Reading mutations in a nanobody against a bacterial monooxygenase

A surface made of helix, loop and strand asks a binder to do two things at once: cover nonpolar side chains closely, and give polar groups partners in place of the water they lose. This site on a monooxygenase from Bacillales posed that problem for a nanobody.

Target sequence: MIITHAELQVNPAKEEEFLAEIRTLIAASKQEEGNVDYSLKRDVENPNHFTMIEMWKDMDAVQSHNNSEHFKAFGAKAQAFLAGPLAVRMFEGQELKLS

Starting nanobody: QWQLVESGGGLVQAGGSLRLSCTASGFFLPGYNLGWYRQTAGNEREWVALIDIFGITAYADSVKGRFTISRDNAKNTVYLQMNSLKPEDTAVYYCTAGYSSSYRDRGRRYWGQGTPVTVSS

A model of the two together, with the target as the first chain:
């Protein structure tokens, strides 16, 4: 399983536009066969920063997501509301099942 | 096998231009933030430029307006166009692929071997 943290710096004057576009991206990404989870979190100590927490079956699923029409559509609009480049961290692992 | 190979470095007069290239093999370059760092003798590597998977760029203040980073995902290649070069731009330039931006620098990062650039006064 691949876990991705994609950190987004959002122009605060454009937050409403960002949230509208990111909700579309989330909905479409959750429909991808290889997606396990796709959810947006806000940094409470820096409220202009968000992190997309993503879980994918494998790297092929990640590549498919990065080439998808919904990801490209979001990317084409990103300069309108993002204040800087994405900061992406990727991990490989398994969810632990505790009792 | 992961490999980044830089080219295009050399000797140039102040005010001149160089274009650096870096080609990746053995990994999926479109899934990474790509960047350039530089290093002078006795100092730590200094961030120069970054381009993300959306093509959004960021630059160190010392190069802003003079350097341009770009990427060609079909060729697995990142470029650094360096214009209006100054003697203080003299360094070994390293291309990098990684998960973090230069100001965050978290997680695994891949580095090239470096290409030397000398700017004479």
């Amino acid at each position: 399983m691949i876990i991705t943290h994609a950190e987004l710096q959002v122009n605060p004057a454009k937050e409403e536009e960002f949230l509208a576009e990111i909700r579309t991206l989330i909905a479409a990404s959750k429909q991808e066969e290889g997606n396990v989870d796709y959810s947006l979190k806000r940094d409470v100590e820096n409220p202009n920063h968000f992190t997309m927490i993503e879980m994918w079956k494998d790297m092929d699923a990640v590549q498919s997501h990065n080439n998808s029409e919904h990801f490209k559509a979001f990317g084409a609009k990103a300069q309108a509301f993002l204040a800087g480049p994405l900061a992406v961290r990727m991990f490989e692992g398994q969810e632990l099942k505790l009792s | 096998q992961w490999q980044l190979v830089e080219s295009g470095g050399g000797l140039v007069q102040a005010g001149g231009s160089l274009r650096l290239s870096c080609t990746a093999s053995g990994f999926f370059l479109p899934g990474y933030n790509l960047g350039w760092y530089r290093q002078t003798a006795g100092n730590e590597r200094e961030w120069v430029a970054l381009i993300d998977i959306f093509g959004i760029t960021a630059y160190a203040d010392s190069v802003k307006g003079r350097f341009t980073i770009s990427r060609d995902n079909a060729k697995n290649t990142v470029y650094l166009q360096m214009n209006s070069l100054k003697p203080e731009d003299t360094a070994v330039y390293y291309c990098t692929a990684g998960y973090s931006s230069s100001y965050r620098d978290r997680g695994r990062r891949y580095w090239g071997q470096g290409t030397p650039v000398t700017v004479s006064s």

Numbering runs sequentially along each chain, not by an antibody scheme, and residues belong to the nanobody unless marked as the target's. All structures and changes in binding here were computed, not measured.

At the start, the first binding loop (CDR1) met target Gln63, CDR2 lay across the target's helix and loop from Phe71 to Leu86, and CDR3 reached the following strand. Each design was made from, and compared with, the best so far, called the baseline.

Tyr103Ser was predicted to be neutral. Neither side chain at this CDR3 position kept in contact with the target, so removing the ring apparently cost little. The starting nanobody remained the baseline.

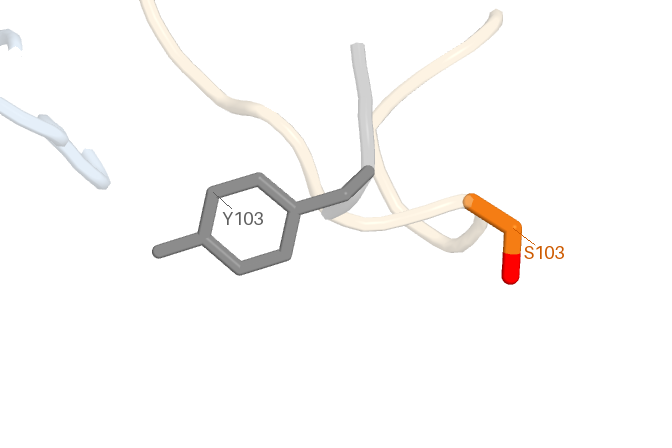
Tyr103Ser, with the old side chain gray and the new one orange; target residues, blue in close-ups, were too distant to draw. Throughout, dashed lines are the polar contacts of just the one model drawn; the description keeps to bonds found in a majority of the models.

Phe28Ile was predicted to be beneficial and became the baseline. The CDR1 phenylalanine had rested against target Gln63, which the smaller, branched isoleucine only grazed, and Ile53 lost its packing on target Leu86. These reduced contacts did not explain the gain.

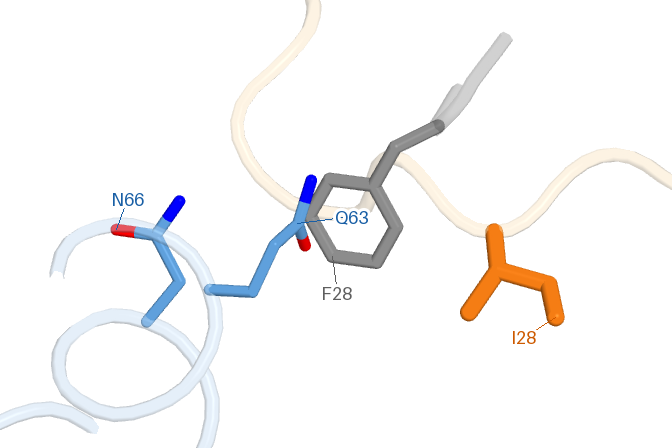
Phe28Ile beside target Gln63 and Asn66.

For Pro30Met, the prediction was deleterious. Proline had lightly touched target Gln63 and Asn66, whereas the mutant could not be placed with confidence. Proline restricts the backbone and may have steadied this version of CDR1, so the loss could have reflected loop shape.

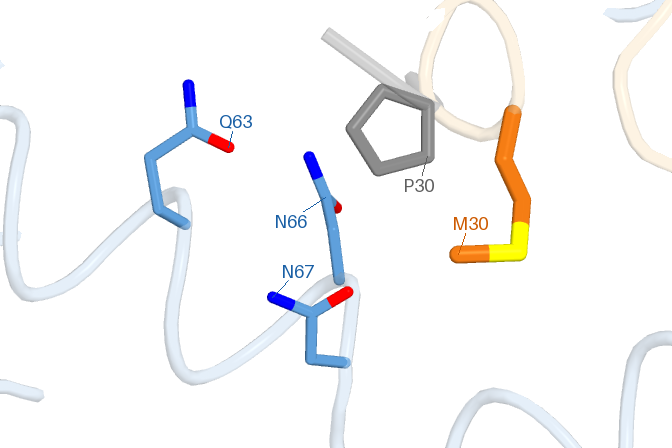
Pro30Met overlaid on the baseline pose, near target Gln63, Asn66 and Asn67.

Gly31Met + Thr57Ala was predicted to be beneficial, and both mutations were carried forward. Met31 gave up glycine's faint contact with target Asn66, while Ala57 brushed target Pro85 as threonine had. The gains lay elsewhere in CDR1: the Ile28 backbone hydrogen-bonded to target Gln63, and Leu29 settled against target Met59. The loop may have been seated better, though neither mutation could be credited alone.

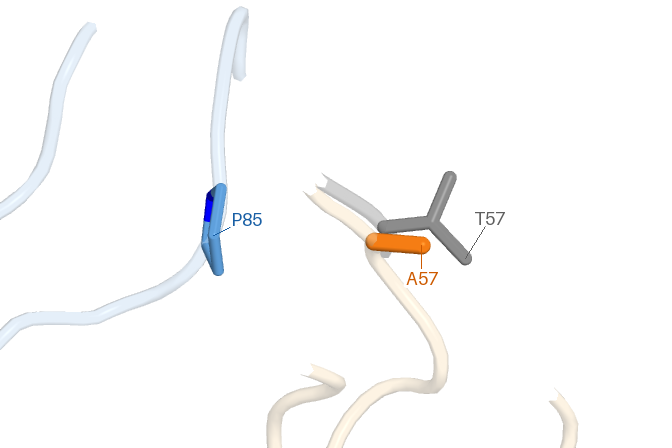
Thr57Ala next to target Pro85.

The design Phe27Trp + Leu29Ser + Pro30Met + Met31Gly was predicted to be beneficial and replaced the baseline. Trp27 packed against target Met59, where phenylalanine had made no lasting contact, and Ser29 released leucine's hold on that residue. Pro30 had by then also rested on target Met59, and Met30 extended this packing to target Gln63. The restored Gly31 skimmed target Asn66 and Val88.

Elsewhere, Tyr99 gained a hydrogen bond to target Glu7 and packing on target Glu7 and Ala87, while Ile28 lost its hydrogen bond and Tyr32 let go of target Asn66. A broad indole and a flexible thioether plausibly suited the target's nonpolar methionine, but their contributions were not separated. Pro30Met had been unfavorable alone, which suggested that its effect depended on its neighbors or was outweighed by them.

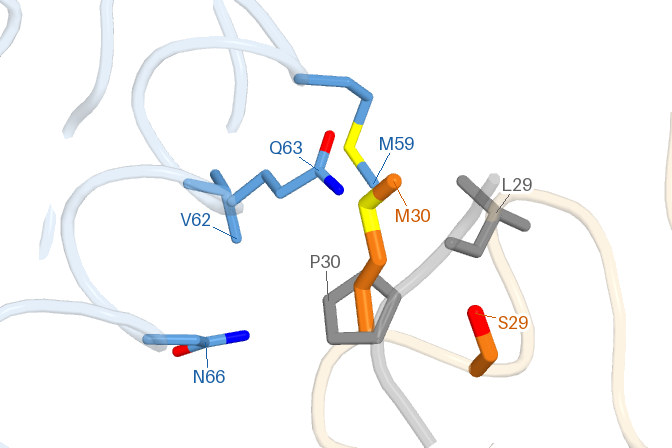
Pro30Met and Leu29Ser with target Met59, Val62, Gln63 and Asn66.

Tyr99Phe + Arg106Leu, in CDR3, was predicted to be deleterious. Lacking the hydroxyl, Phe99 could not hydrogen-bond to target Glu7, and close packing along the strand faded to light contact with target Val88, Arg89 and Met90. Leu106 lost the backbone hydrogen bond between Arg106 and target Arg89, and Tyr103 left target His49. The polar links probably helped position CDR3, although either mutation could have caused the decline.

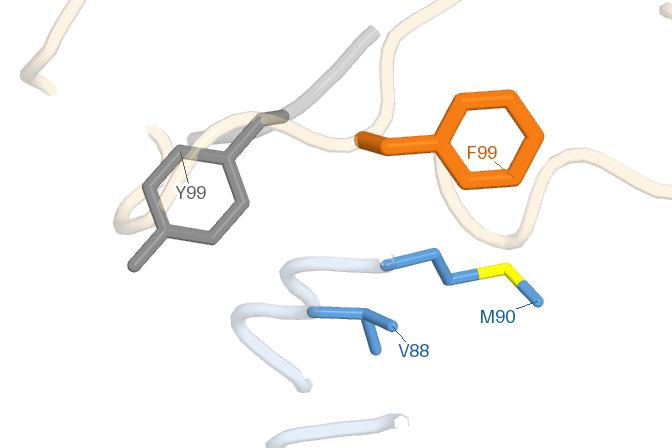
Tyr99Phe near target Val88 and Met90, with the baseline overlaid on the new pose.

A strongly deleterious effect was predicted for Asp52Val + Ser101His + Ser102Thr + Tyr103His, and no reliable pose emerged. In the baseline, Asp52 lay against target Pro85 and Leu86 and hydrogen-bonded to the latter's backbone, which a valine side chain cannot do. That was a plausible cause, but the design also replaced two serines at the fringe of the interface and the tyrosine resting on target His49.

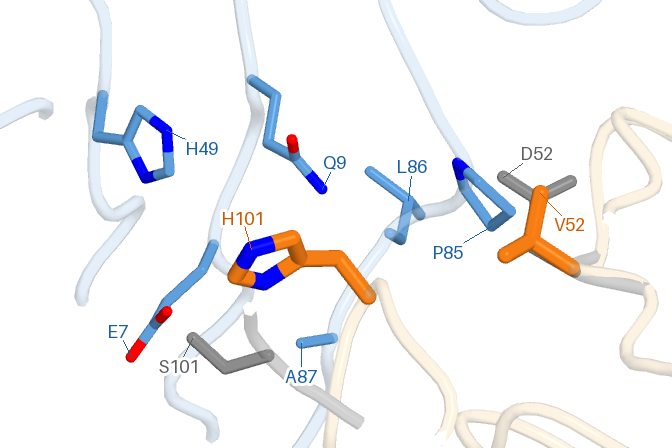
Ser101His and Asp52Val overlaid on the baseline pose, with target Glu7, His49, Pro85 and Leu86.

Asp52Met + Phe54Ser was predicted to be strongly deleterious, and the binding geometry was left uncertain. Phe54 had nestled among target Phe71, Phe74, Gly75, Ala78 and Leu86, a hydrophobic patch that serine is too small and polar to cover. Methionine, in turn, is a poor substitute for a hydrogen-bonding carboxylate, so both mutations may have hurt.

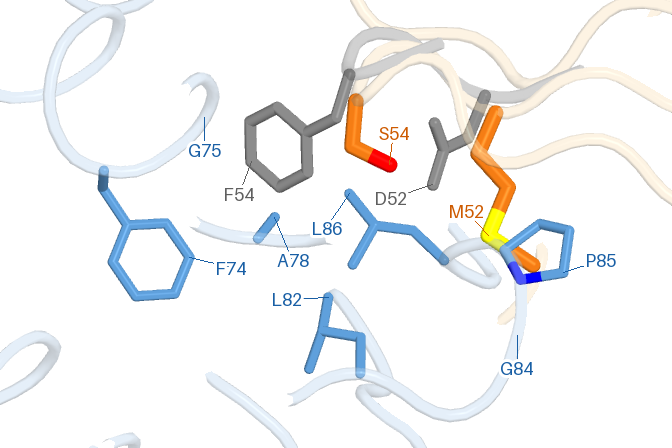
Phe54Ser and Asp52Met overlaid on the baseline pose, with target Phe74, Ala78, Pro85 and Leu86.

Ala58Trp was predicted to be strongly deleterious. Alanine had sat against target Pro85, and tryptophan reached target Gly84 as well. However, Asp52 lost its packing on target Pro85, and Ile56 came away from target Leu82 and Gly84. The rigid indole seemed to gain its contact at the expense of its CDR2 neighbors, which is why a mutation's surroundings need checking too.

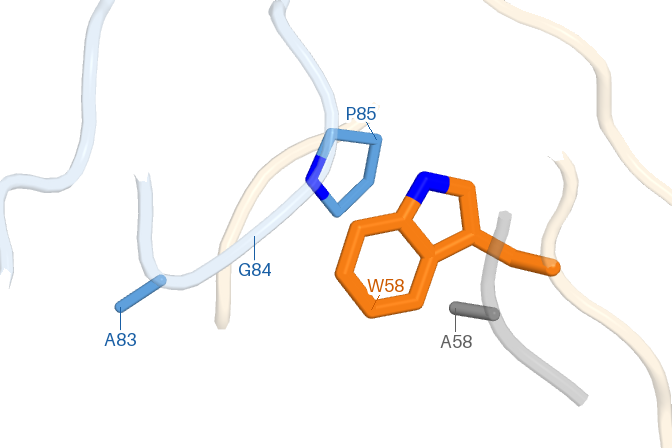
Ala58Trp beside target Ala83, Gly84 and Pro85.

With Phe54Ser + Gly55Tyr + Ser101Thr + Ser102Thr, the prediction was strongly deleterious. Of the patch that phenylalanine had covered, Ser54 retained only target Gly75. Tyr55, like glycine, merely grazed target Gln79, the threonines added no packing, and Tyr103 slipped off target His49. Uncovering the hydrophobic patch was the likeliest cause, though it was not tested alone.

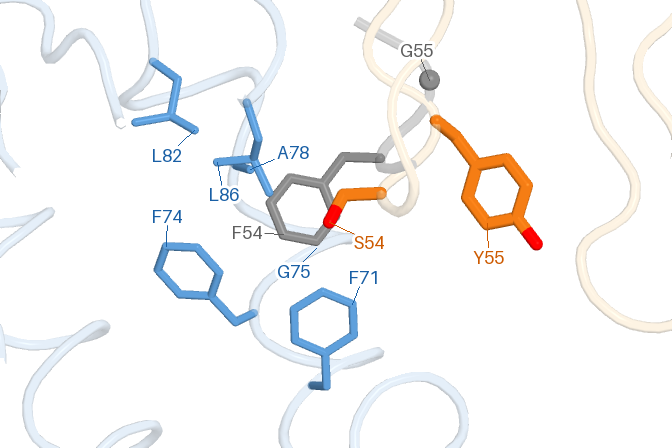
Phe54Ser and Gly55Tyr with target Phe71, Phe74, Gly75 and Ala78.

Trp27Ile + Asp52Lys + Phe54Met + Ser100Thr was predicted to be strongly deleterious. No dependable pose was obtained, leaving only the old contacts to interpret. The design removed the rings on target Met59 and the hydrophobic patch, and put a positive charge where aspartate had accepted a hydrogen bond. Ser100 had been only marginally in touch with target Leu86 and Ala87.

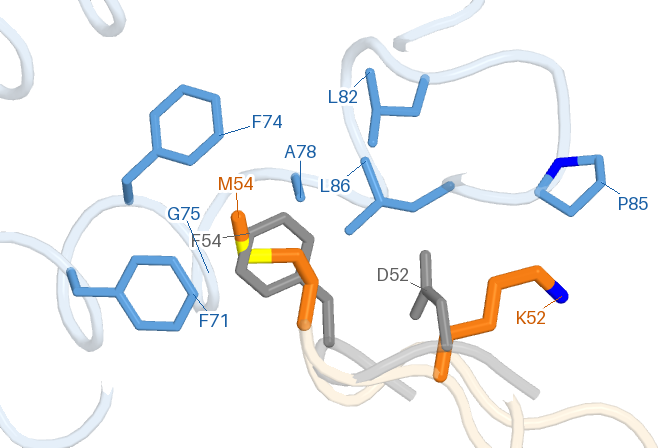
Phe54Met and Asp52Lys with target Phe71, Phe74, Pro85 and Leu86.

For Trp27Ser + Phe54Tyr + Ile56Leu + Tyr99Arg, the predicted effect was strongly deleterious, and the complex could not be modelled confidently. Ile56 had fitted against target Ala78, Gln79, Leu82, Gly84 and Pro85, and leucine branches differently. Tyr54 would have brought a hydroxyl to a nonpolar surface. These conservative changes could not be judged apart from the loss of the Trp27 and Tyr99 rings.

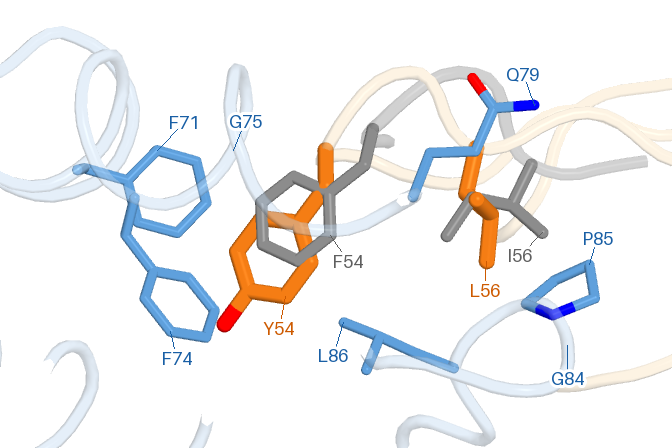
Phe54Tyr and Ile56Leu with target Phe71, Phe74, Gln79 and Pro85.

Ser101Asp + Tyr103Leu was predicted to be neutral and was not kept. Serine's light contact with target Glu7 and Ala87 disappeared, as did tyrosine's packing on target His49. This stretch of CDR3 therefore appeared to contribute little.

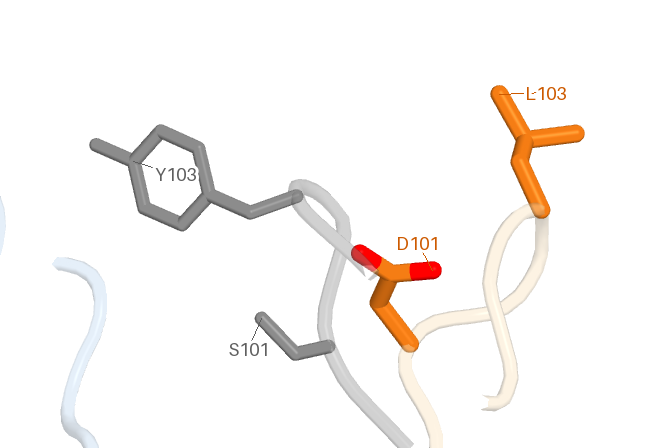
Tyr103Leu and Ser101Asp, with the baseline overlaid on the new pose and no target residue near enough to draw.

The prediction for Ala58Met was neutral, so alanine stayed. Methionine also lay against target Pro85, and only the contact between Tyr103 and target His49 was lost. Unlike tryptophan, a flexible chain could presumably fit here without disturbing the rest of CDR2.

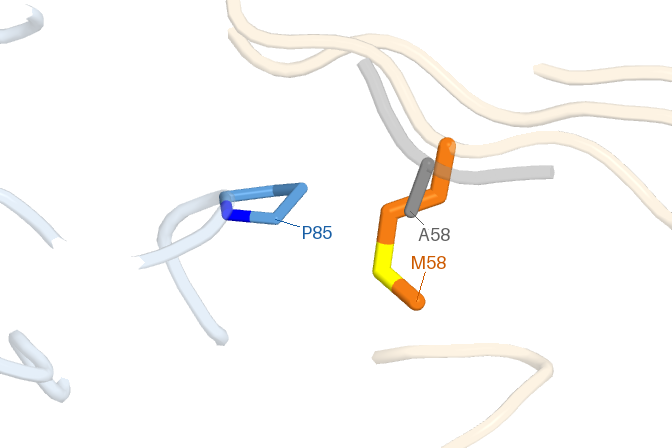
Ala58Met beside target Pro85.

Met30Gly + Asp52Glu + Gly55Leu + Ile56Gln was predicted to be strongly deleterious, and the pose shifted. Gly30 exchanged methionine's packing for a backbone hydrogen bond to target Asn66. Glu52 kept the bond to target Leu86 and Leu55 still only brushed target Gln79, but polar Gln56 lost isoleucine's snug fit.

Asn33 also lost its hydrogen bond to the target Leu86 backbone, Leu50 and Ala58 left target Pro85, and Arg106 approached the like charge of target Arg89. New packing by Tyr32 on target Leu86 and Tyr99 on target Met90 evidently did not compensate.

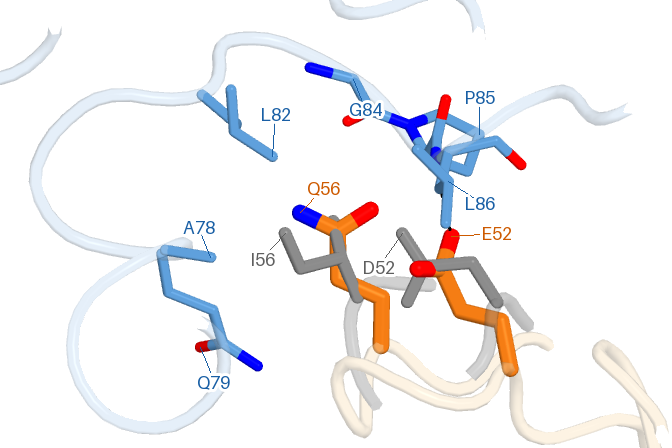
Ile56Gln and Asp52Glu with target Ala78, Gln79, Pro85 and Leu86.

Leu50Gly + Gly55Arg + Ser100Arg + Tyr103Leu was predicted to be strongly deleterious. Gly50 had no side chain to replace leucine on target Pro85, and the arginines scarcely reached target Gln79 and Ala87. Leu103 lost contact with target His49, but that had been tolerated before, which pointed to the missing Leu50 or the added bulk and charge.

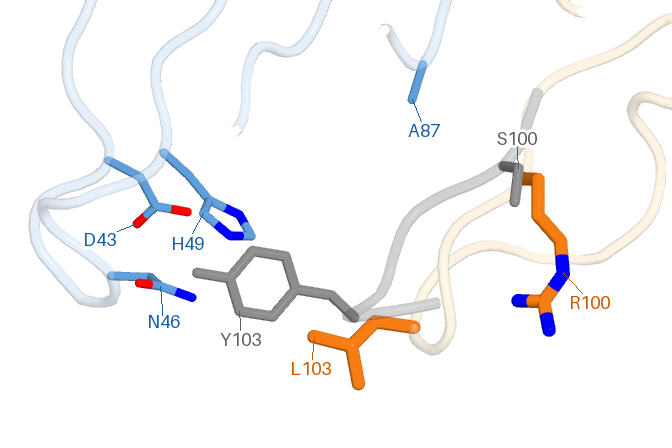
Tyr103Leu and Ser100Arg with target Asp43, Asn46, His49 and Ala87.

The best design overall carried Phe27Trp + Phe28Ile + Leu29Ser + Pro30Met + Thr57Ala. It was predicted to bind far better than the start, with moderate confidence in the modelled interface.

Final sequence: QWQLVESGGGLVQAGGSLRLSCTASGWISMGYNLGWYRQTAGNEREWVALIDIFGIAAYADSVKGRFTISRDNAKNTVYLQMNSLKPEDTAVYYCTAGYSSSYRDRGRRYWGQGTPVTVSS

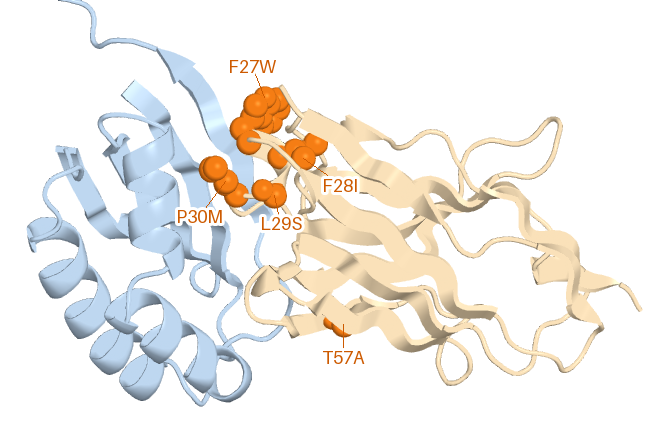
The final complex, with the target pale blue, the nanobody pale orange and side chains that differ from the start as orange spheres.

The predictions favored a closely fitted CDR2: phenylalanine at 54 on the hydrophobic patch, aliphatic Leu50 and Ile56 around target Pro85, and a small or flexible residue at 58. Short, polar Asp52 and Asn33 paired with the target Leu86 backbone. On either side, the favored arrangement had nonpolar Trp27 and Met30 on target Met59, isoleucine at 28, and Tyr99 along the strand with its hydroxyl bonded to target Glu7. Position 103 was permissive. The predictions argued against rigid bulk at 58 and, on evidence from combined mutations, against shrinking CDR2's nonpolar contact residues, making them polar, or removing the hydrogen-bonding groups at 52 and 99.